# Designing a minibinder against RNA polymerase Rpb6

The target is eukaryotic RNA polymerase Rpb6.

Target sequence: MGGGEDPDNADPNDDNVVVSGDASAAAAAREAAKNTVTSEKDKKVPNDKRTTTPYMTKYEKARVLGTRALQISGNAPVLIDVEGMTDPLQIAAKELQEKKIPLVVRRYLPDGFYEDWTCEELLT

Starting binder sequence: QSELPFDDFNFGNVKLLPLIDSGILTEEMMEKYGFKSLDEMIEKFAKVYIKKMPKSFEEFVKEFR

All structures and binding outcomes here are computed predictions, with no affinity measurements behind them.

## The binder's strand, second helix and loops

How does the starting binder respond to L19K/A46V, in a loop and its second helix?

Prediction: The pair is predicted to boost binding, and this mutant becomes the incumbent, the best design so far. The start has no reliable placement on the target, whereas binder K19 now forms a backbone hydrogen bond with target P102 and lies against P102, L103 and V104. Binder V46 meets target Y59, A62 and R63. Valine may fill space that alanine leaves empty, but neither replacement is tested alone.

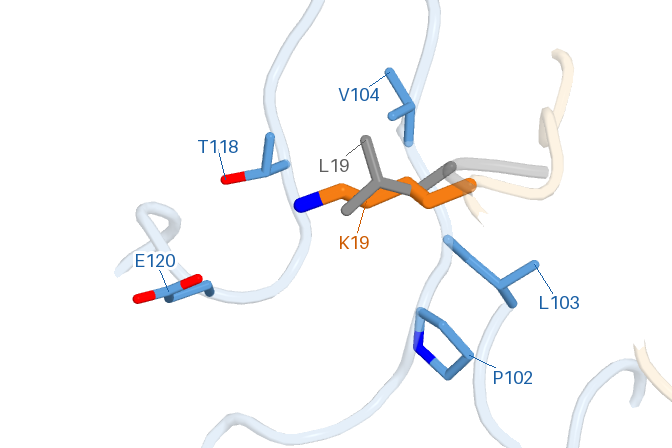
L19K near target P102, L103 and V104, with the old side chain gray, the new one orange and target residues blue. These views use one predicted model apiece and draw its polar contacts as dashes; only those that persist from model to model count as bonds in the text.

What follows from N13R/K15A/I42M, in the strand and second helix?

Prediction: These replacements are predicted to be tolerated, with no real gain, so the incumbent stays. Binder positions 13 and 15 keep their backbone hydrogen bonds to target Y108 and R106, respectively; such bonds use no side-chain atoms. Binder M42 still touches target T67 and L70, while trading R63 for G66.

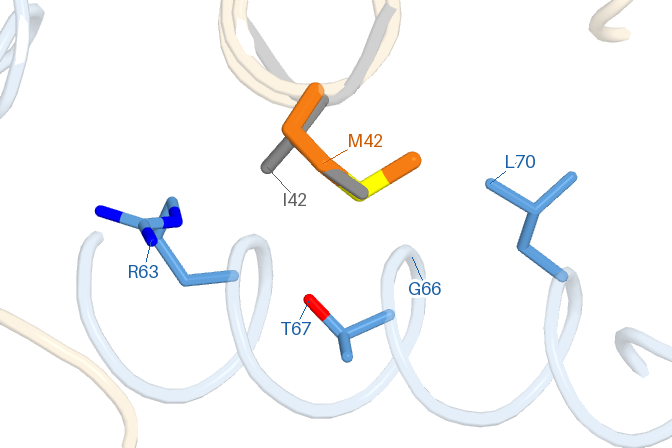
I42M near target R63, G66, T67 and L70, with the old binder superposed on the new pose.

How does E3L/K15R, near the amino terminus and in the strand, compare?

Prediction: Computed binding goes down, and the mutant is dropped. In the incumbent, binder E3 has no lasting target contact and K15 pairs with target R106 through its backbone. Arginine could make the same bond, so these contacts do not explain why the mutant cannot be placed reliably.

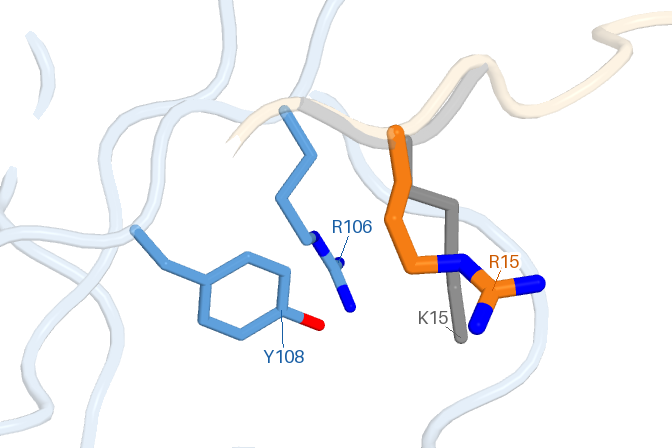
K15R beside target R106 and Y108.

What does K15D/S56K do, in the strand and the loop before the third helix?

Prediction: It is predicted to be severely damaging and is not kept. No dependable bound arrangement emerges. Binder S56 only grazes target D87 and L89 in the incumbent, while binder K15 pairs with target R106. Aspartate is a poor strand former and might disturb that pairing, although the added lysine could also matter.

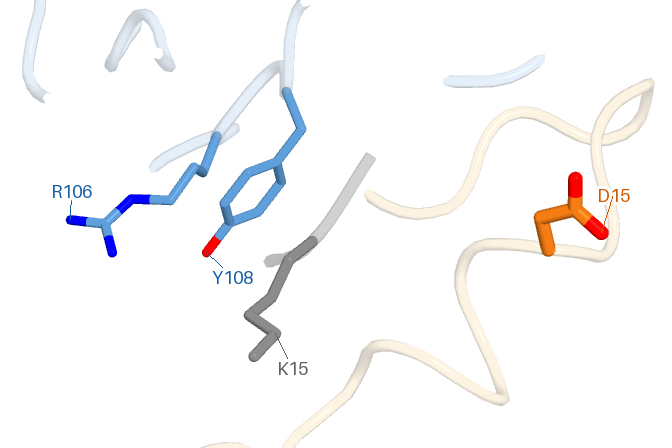
K15D near target R106 and Y108, with the mutant overlaid on the earlier pose.

Where does S22R/F45V, in a loop and the second helix, leave the design?

Prediction: The mutant comes out behind in the prediction, and the incumbent remains. Binder S22 hydrogen-bonds to target Q71, and binder F45 covers target A62, L65, G66 and L89. Valine probably cannot span that patch as a ring does, but the mutant's placement is too uncertain to show what is lost.

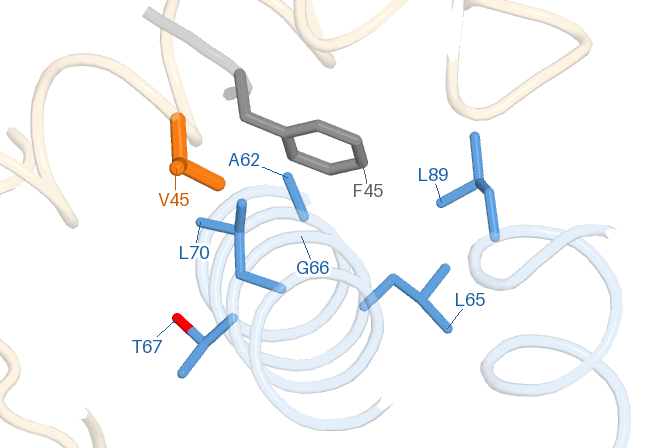
F45V among target A62, L65, G66 and L89.

What is the effect of K15T/L16I/F57L, in the strand and third helix?

Prediction: The combination is predicted to diminish binding and is set aside. In the incumbent, binder L16 nestles among target R63, V64, T67 and V105, and binder F57 rests on target A69, L70 and P88. Both sites stay hydrophobic, so shape may be at issue. Without a trustworthy model of the complex, the threonine cannot be excused either.

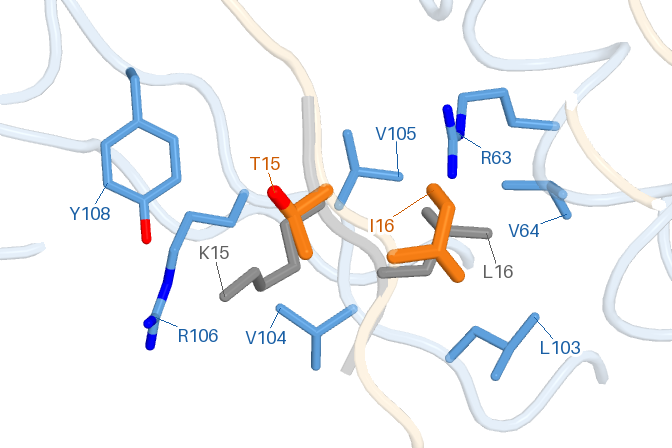
L16I and K15T near target R63, V64, V105, R106 and Y108.

How does E3R/M41Q fare, near the amino terminus and in the second helix?

Prediction: Computed binding goes down sharply, leaving the incumbent in place. Binder E3 makes no consistent contact, but binder M41 lies on target L70. A polar glutamine plausibly suits that leucine less well than methionine does, though the mutant has no well-defined docking position to confirm it.

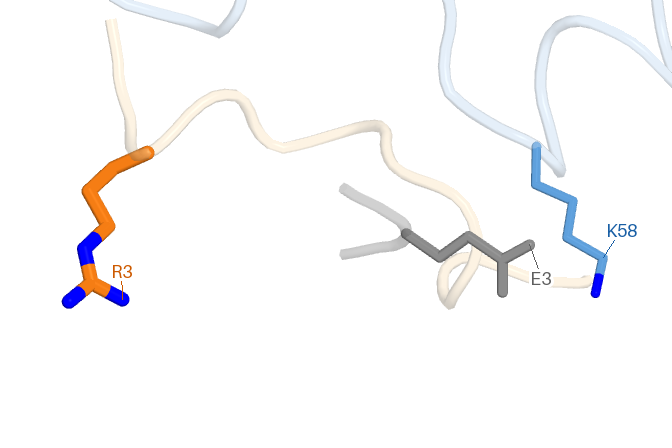
E3R and target K58, with the mutant superposed on the earlier pose.

And what of E3R/I50V, with its second replacement farther along that helix?

Prediction: This pair is predicted to be damaging and is discarded. Binder I50 contacts target Y59 and A62, and valine offers one carbon less to reach them. The new contacts are uncertain, and because this mutant shares E3R with the previous one, the charge reversal may contribute to both losses.

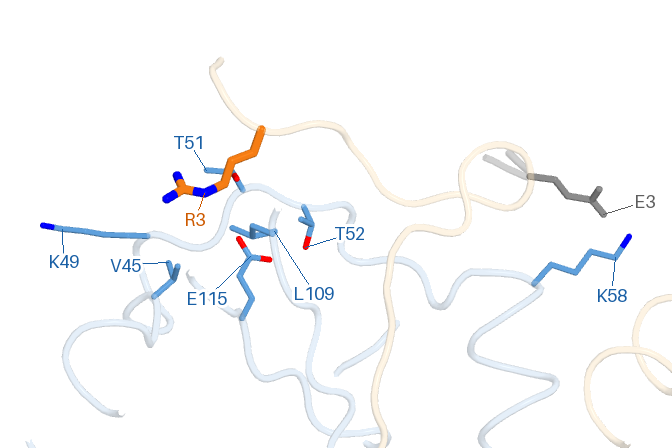
E3R near target K49, T51, T52 and E115, with the mutant overlaid on the earlier pose.

## The binder's first helix and the surrounding interface

What happens with L17I/S22Y/M29A, running from the strand into the first helix?

Prediction: The mutant comes out far ahead in the prediction and is the new incumbent. Binder I17 retains the backbone bond to target V104 and the contact with R106. Binder Y22 exchanges serine's hydrogen bond to target Q71 for packing across Q71, A76 and P77. Where binder M29 only brushes target S73 and G74, A29 sits against target L70.

Nearby, binder L25 shifts from target L70 to A76, and binder T26 reaches target L70. The broad ring and small alanine may together let the helix settle more snugly, but their separate shares are unknown.

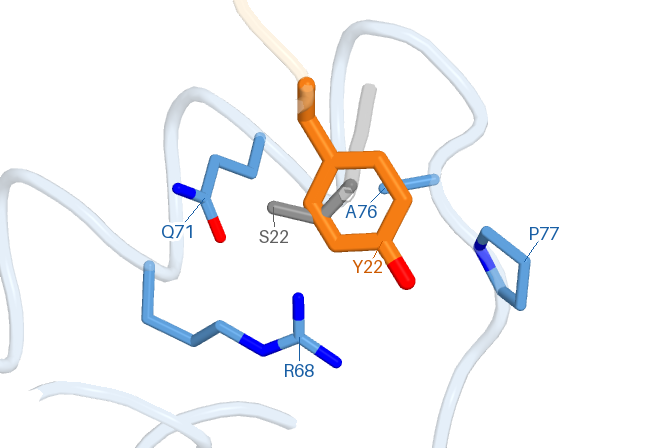
S22Y beside target R68, Q71, A76 and P77.

How does V14A/V46L/K55Q perform, across the strand, second helix and a loop?

Prediction: It is predicted to diminish binding, so the incumbent holds. Binder V14 presses against target E60 and makes a backbone hydrogen bond to R63, whereas A14 hardly reaches either. Binder L46 keeps target Y59 but loses A62 and R63, and binder N13 separates from target Y108. Binder Q55 preserves the backbone bond to target Q90, suggesting that the two valine replacements matter more.

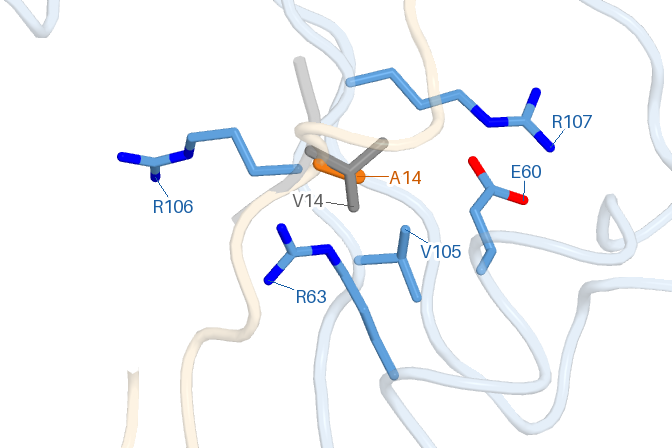
V14A near target E60, R63, V105 and R106.

What comes of N13T/I17L/F57L, in the strand and third helix?

Prediction: Computed binding falls steeply, and none of these replacements is kept. Both strand positions hold their contacts. Binder L57 retains target P88 and the backbone bond to D87, but loses the ring's contacts with A69, L70 and S73. Binder M30 and F35 also leave target L70, so poorer coverage of this patch is a likely cause.

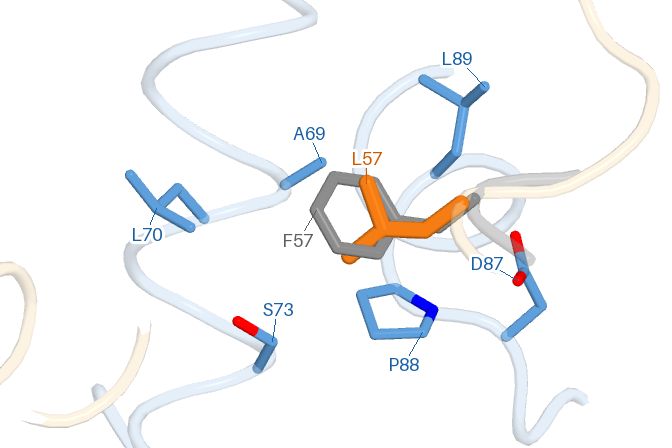
F57L among target A69, L70, S73, D87 and P88.

What does L25M/Y49P/I50V mean for the first two helices?

Prediction: The set is predicted to be highly damaging, and the incumbent is retained. Before the change, binder L25 touches target A76, binder Y49 meets target A62 and L65, and binder I50 meets target K58 and Y59. The mutant finds no convincing fit. Proline is a natural suspect, since it removes both the aromatic ring and a backbone hydrogen-bond donor within a helix.

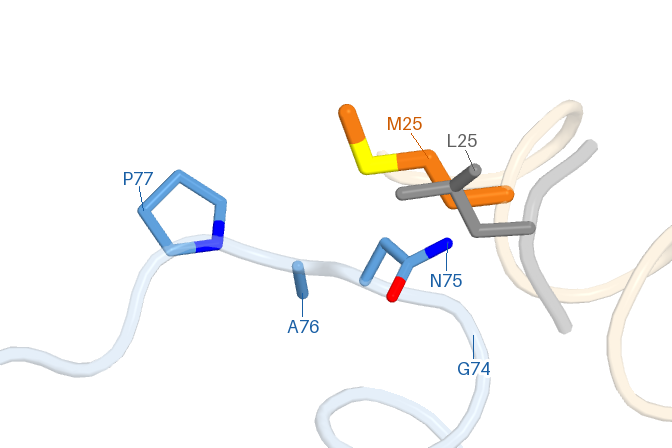
L25M near target G74, N75, A76 and P77.

## The binder's paired strand and helical face

How does K15R/M41Y, in the strand and second helix, measure up?

Prediction: The pair is predicted to be advantageous and is carried forward. Binder Y41 keeps methionine's contact with target L70, adds packing against G66 and hydrogen-bonds to the G66 backbone. Glycine leaves its backbone accessible, which may suit tyrosine's hydroxyl. Binder R15 keeps lysine's contacts with target R106 and Y108, though its positive charge approaches that of R106. Binder F6 also gains target R107 and L109, so the benefit may be spread out.

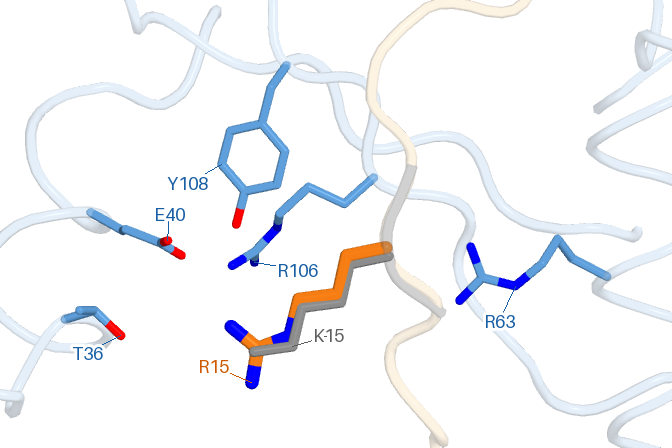
K15R with target E40, R63, R106 and Y108.

What results from S2N/D39N, near the amino terminus and in the second helix?

Prediction: Computed binding is essentially unchanged, and the incumbent stays. Neither binder position holds a lasting target contact before or after. The close approach of like charges between binder R15 and target R106 disappears without evident benefit.

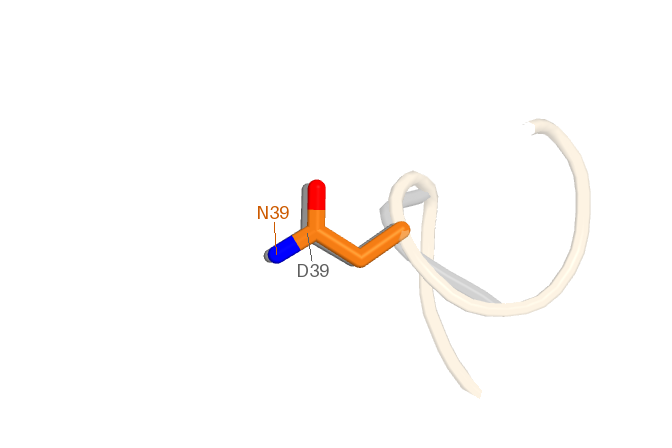
D39N, with no target residue near enough to be drawn.

How does the design take F6D/L16F, in the opening loop and strand?

Prediction: This mutant comes out behind in the prediction and is not adopted. Binder F6 lies against target T52, R107 and L109, contacts that the short, charged D6 gives up. Binder F16 keeps target R63, V64 and V105 but swaps T67 for E60, and binder P18 loses target L103. A detached loop and a bulkier strand residue could both contribute.

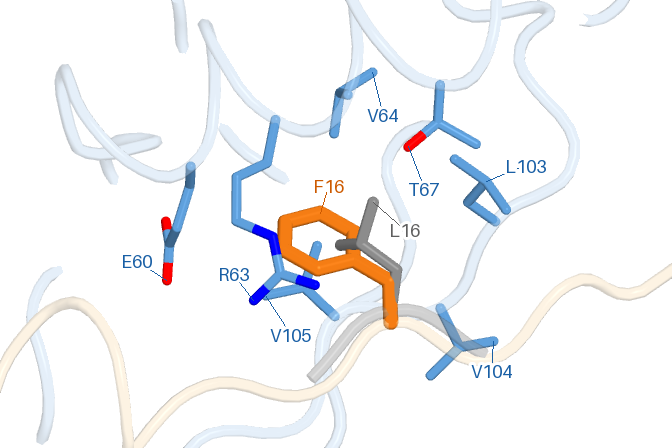
L16F among target E60, R63, V64, T67 and V105.

What is the outcome of F35W/Y49Q, in a loop and the second helix?

Prediction: The replacements are predicted to diminish binding greatly and are rejected. In the incumbent, binder F35 touches target L70, and binder Y49 covers target A62 and L65. Tryptophan may crowd the first site while glutamine supplies too little nonpolar surface at the second, but the mutant's bound geometry is unresolved.

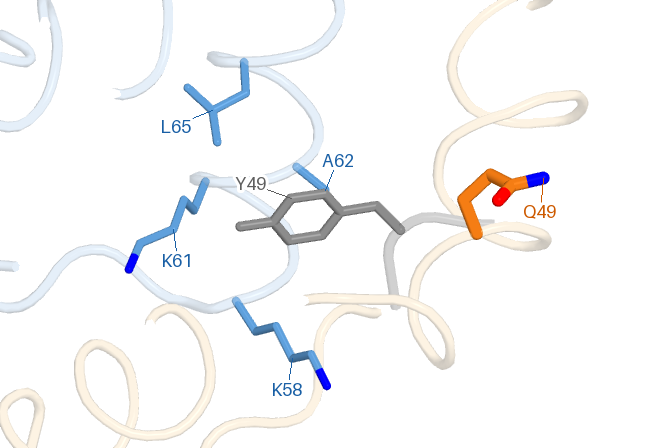
Y49Q near target K58, K61, A62 and L65, with the mutant superposed on the earlier pose.

Where does K19L/T26V/I50L land, spanning a loop and the first two helices?

Prediction: Computed binding goes up, making this mutant the incumbent. Binder L19 restores the starting residue and keeps lysine's contacts with target P102 and V104, so the charge appears unnecessary. Binder V26 meets target L70 and Q71 as threonine does, with a methyl replacing the hydroxyl. Binder L50 still touches target K58, loses its backbone bond there, and trades Y59 for A62. Added nonpolar character may help, but no single replacement can take the credit.

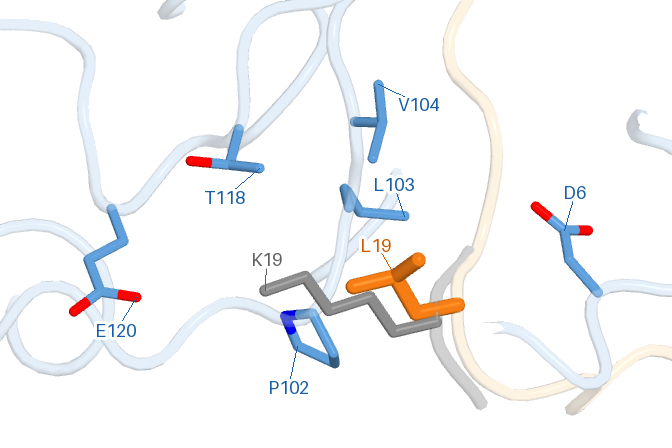
K19L beside target P102, L103 and V104.

What does L16M/F57L bring, in the strand and third helix?

Prediction: It comes out far behind in the prediction, and the incumbent stands. Binder L16 fits among target R63, V64, T67 and V105, and binder F57 against target A69, S73 and P88; the mutant yields no credible complex. Every mutant containing F57L loses ground, which suggests that the ring matters, although it is never changed alone.

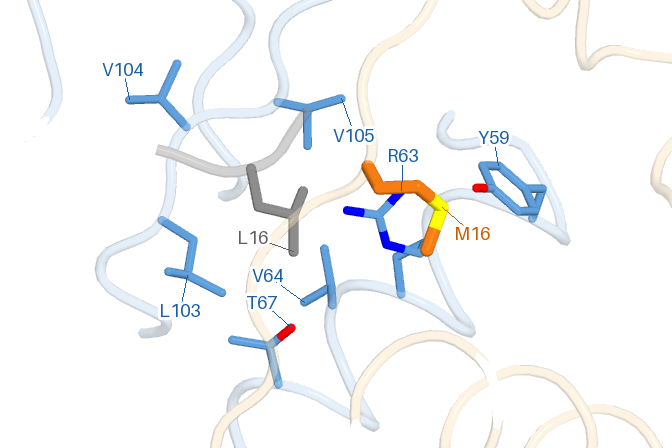
L16M near target R63, V64, T67 and V105, with the mutant overlaid on the earlier pose.

## The whole interface

The best design overall is the incumbent produced by K19L/T26V/I50L, which differs from the start by K15R/L17I/S22Y/T26V/M29A/M41Y/A46V/I50L. It is predicted to bind far better than the start, with a confidently modelled interface.

Final binder sequence: QSELPFDDFNFGNVRLIPLIDYGILVEEAMEKYGFKSLDEYIEKFVKVYLKKMPKSFEEFVKEFR

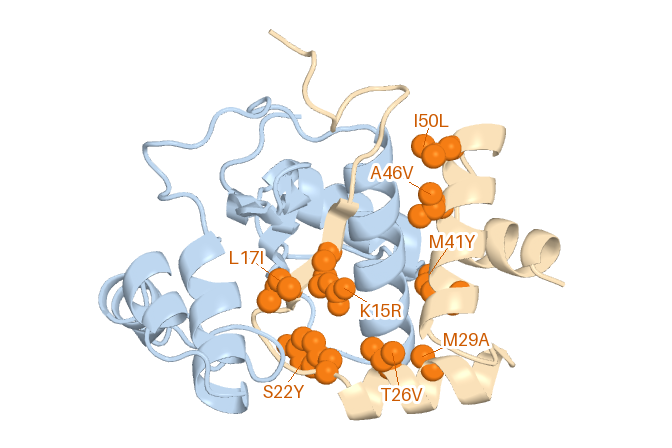
The whole final complex, with the target pale blue, the binder pale orange and side chains that differ from the start as orange spheres.

The predictions favor a binder that pairs with the target's strand and covers the neighboring helix. Binder positions 13, 15, 17 and 19 make backbone bonds to target Y108, R106, V104 and P102, and each accepts more than one side chain. Between them, the favored binder residues are the medium-sized aliphatic V14 and L16.

Along the target helix, the predictions favor aromatic rings at binder positions 41, 45, 49 and 57, with V46 and L50 beside target A62. Target L70 is best surrounded by nonpolar surface, including binder V26, A29, M30 and F35. Two more binder rings extend the interface, Y22 at target Q71, A76 and P77, and F6 at target T52, R107 and L109.

The predictions disfavor replacing these rings with smaller side chains, and likewise glutamine at binder position 41, aspartate at strand position 15 and proline in the second helix. Because every mutant combines replacements, each preference for a single position remains an inference.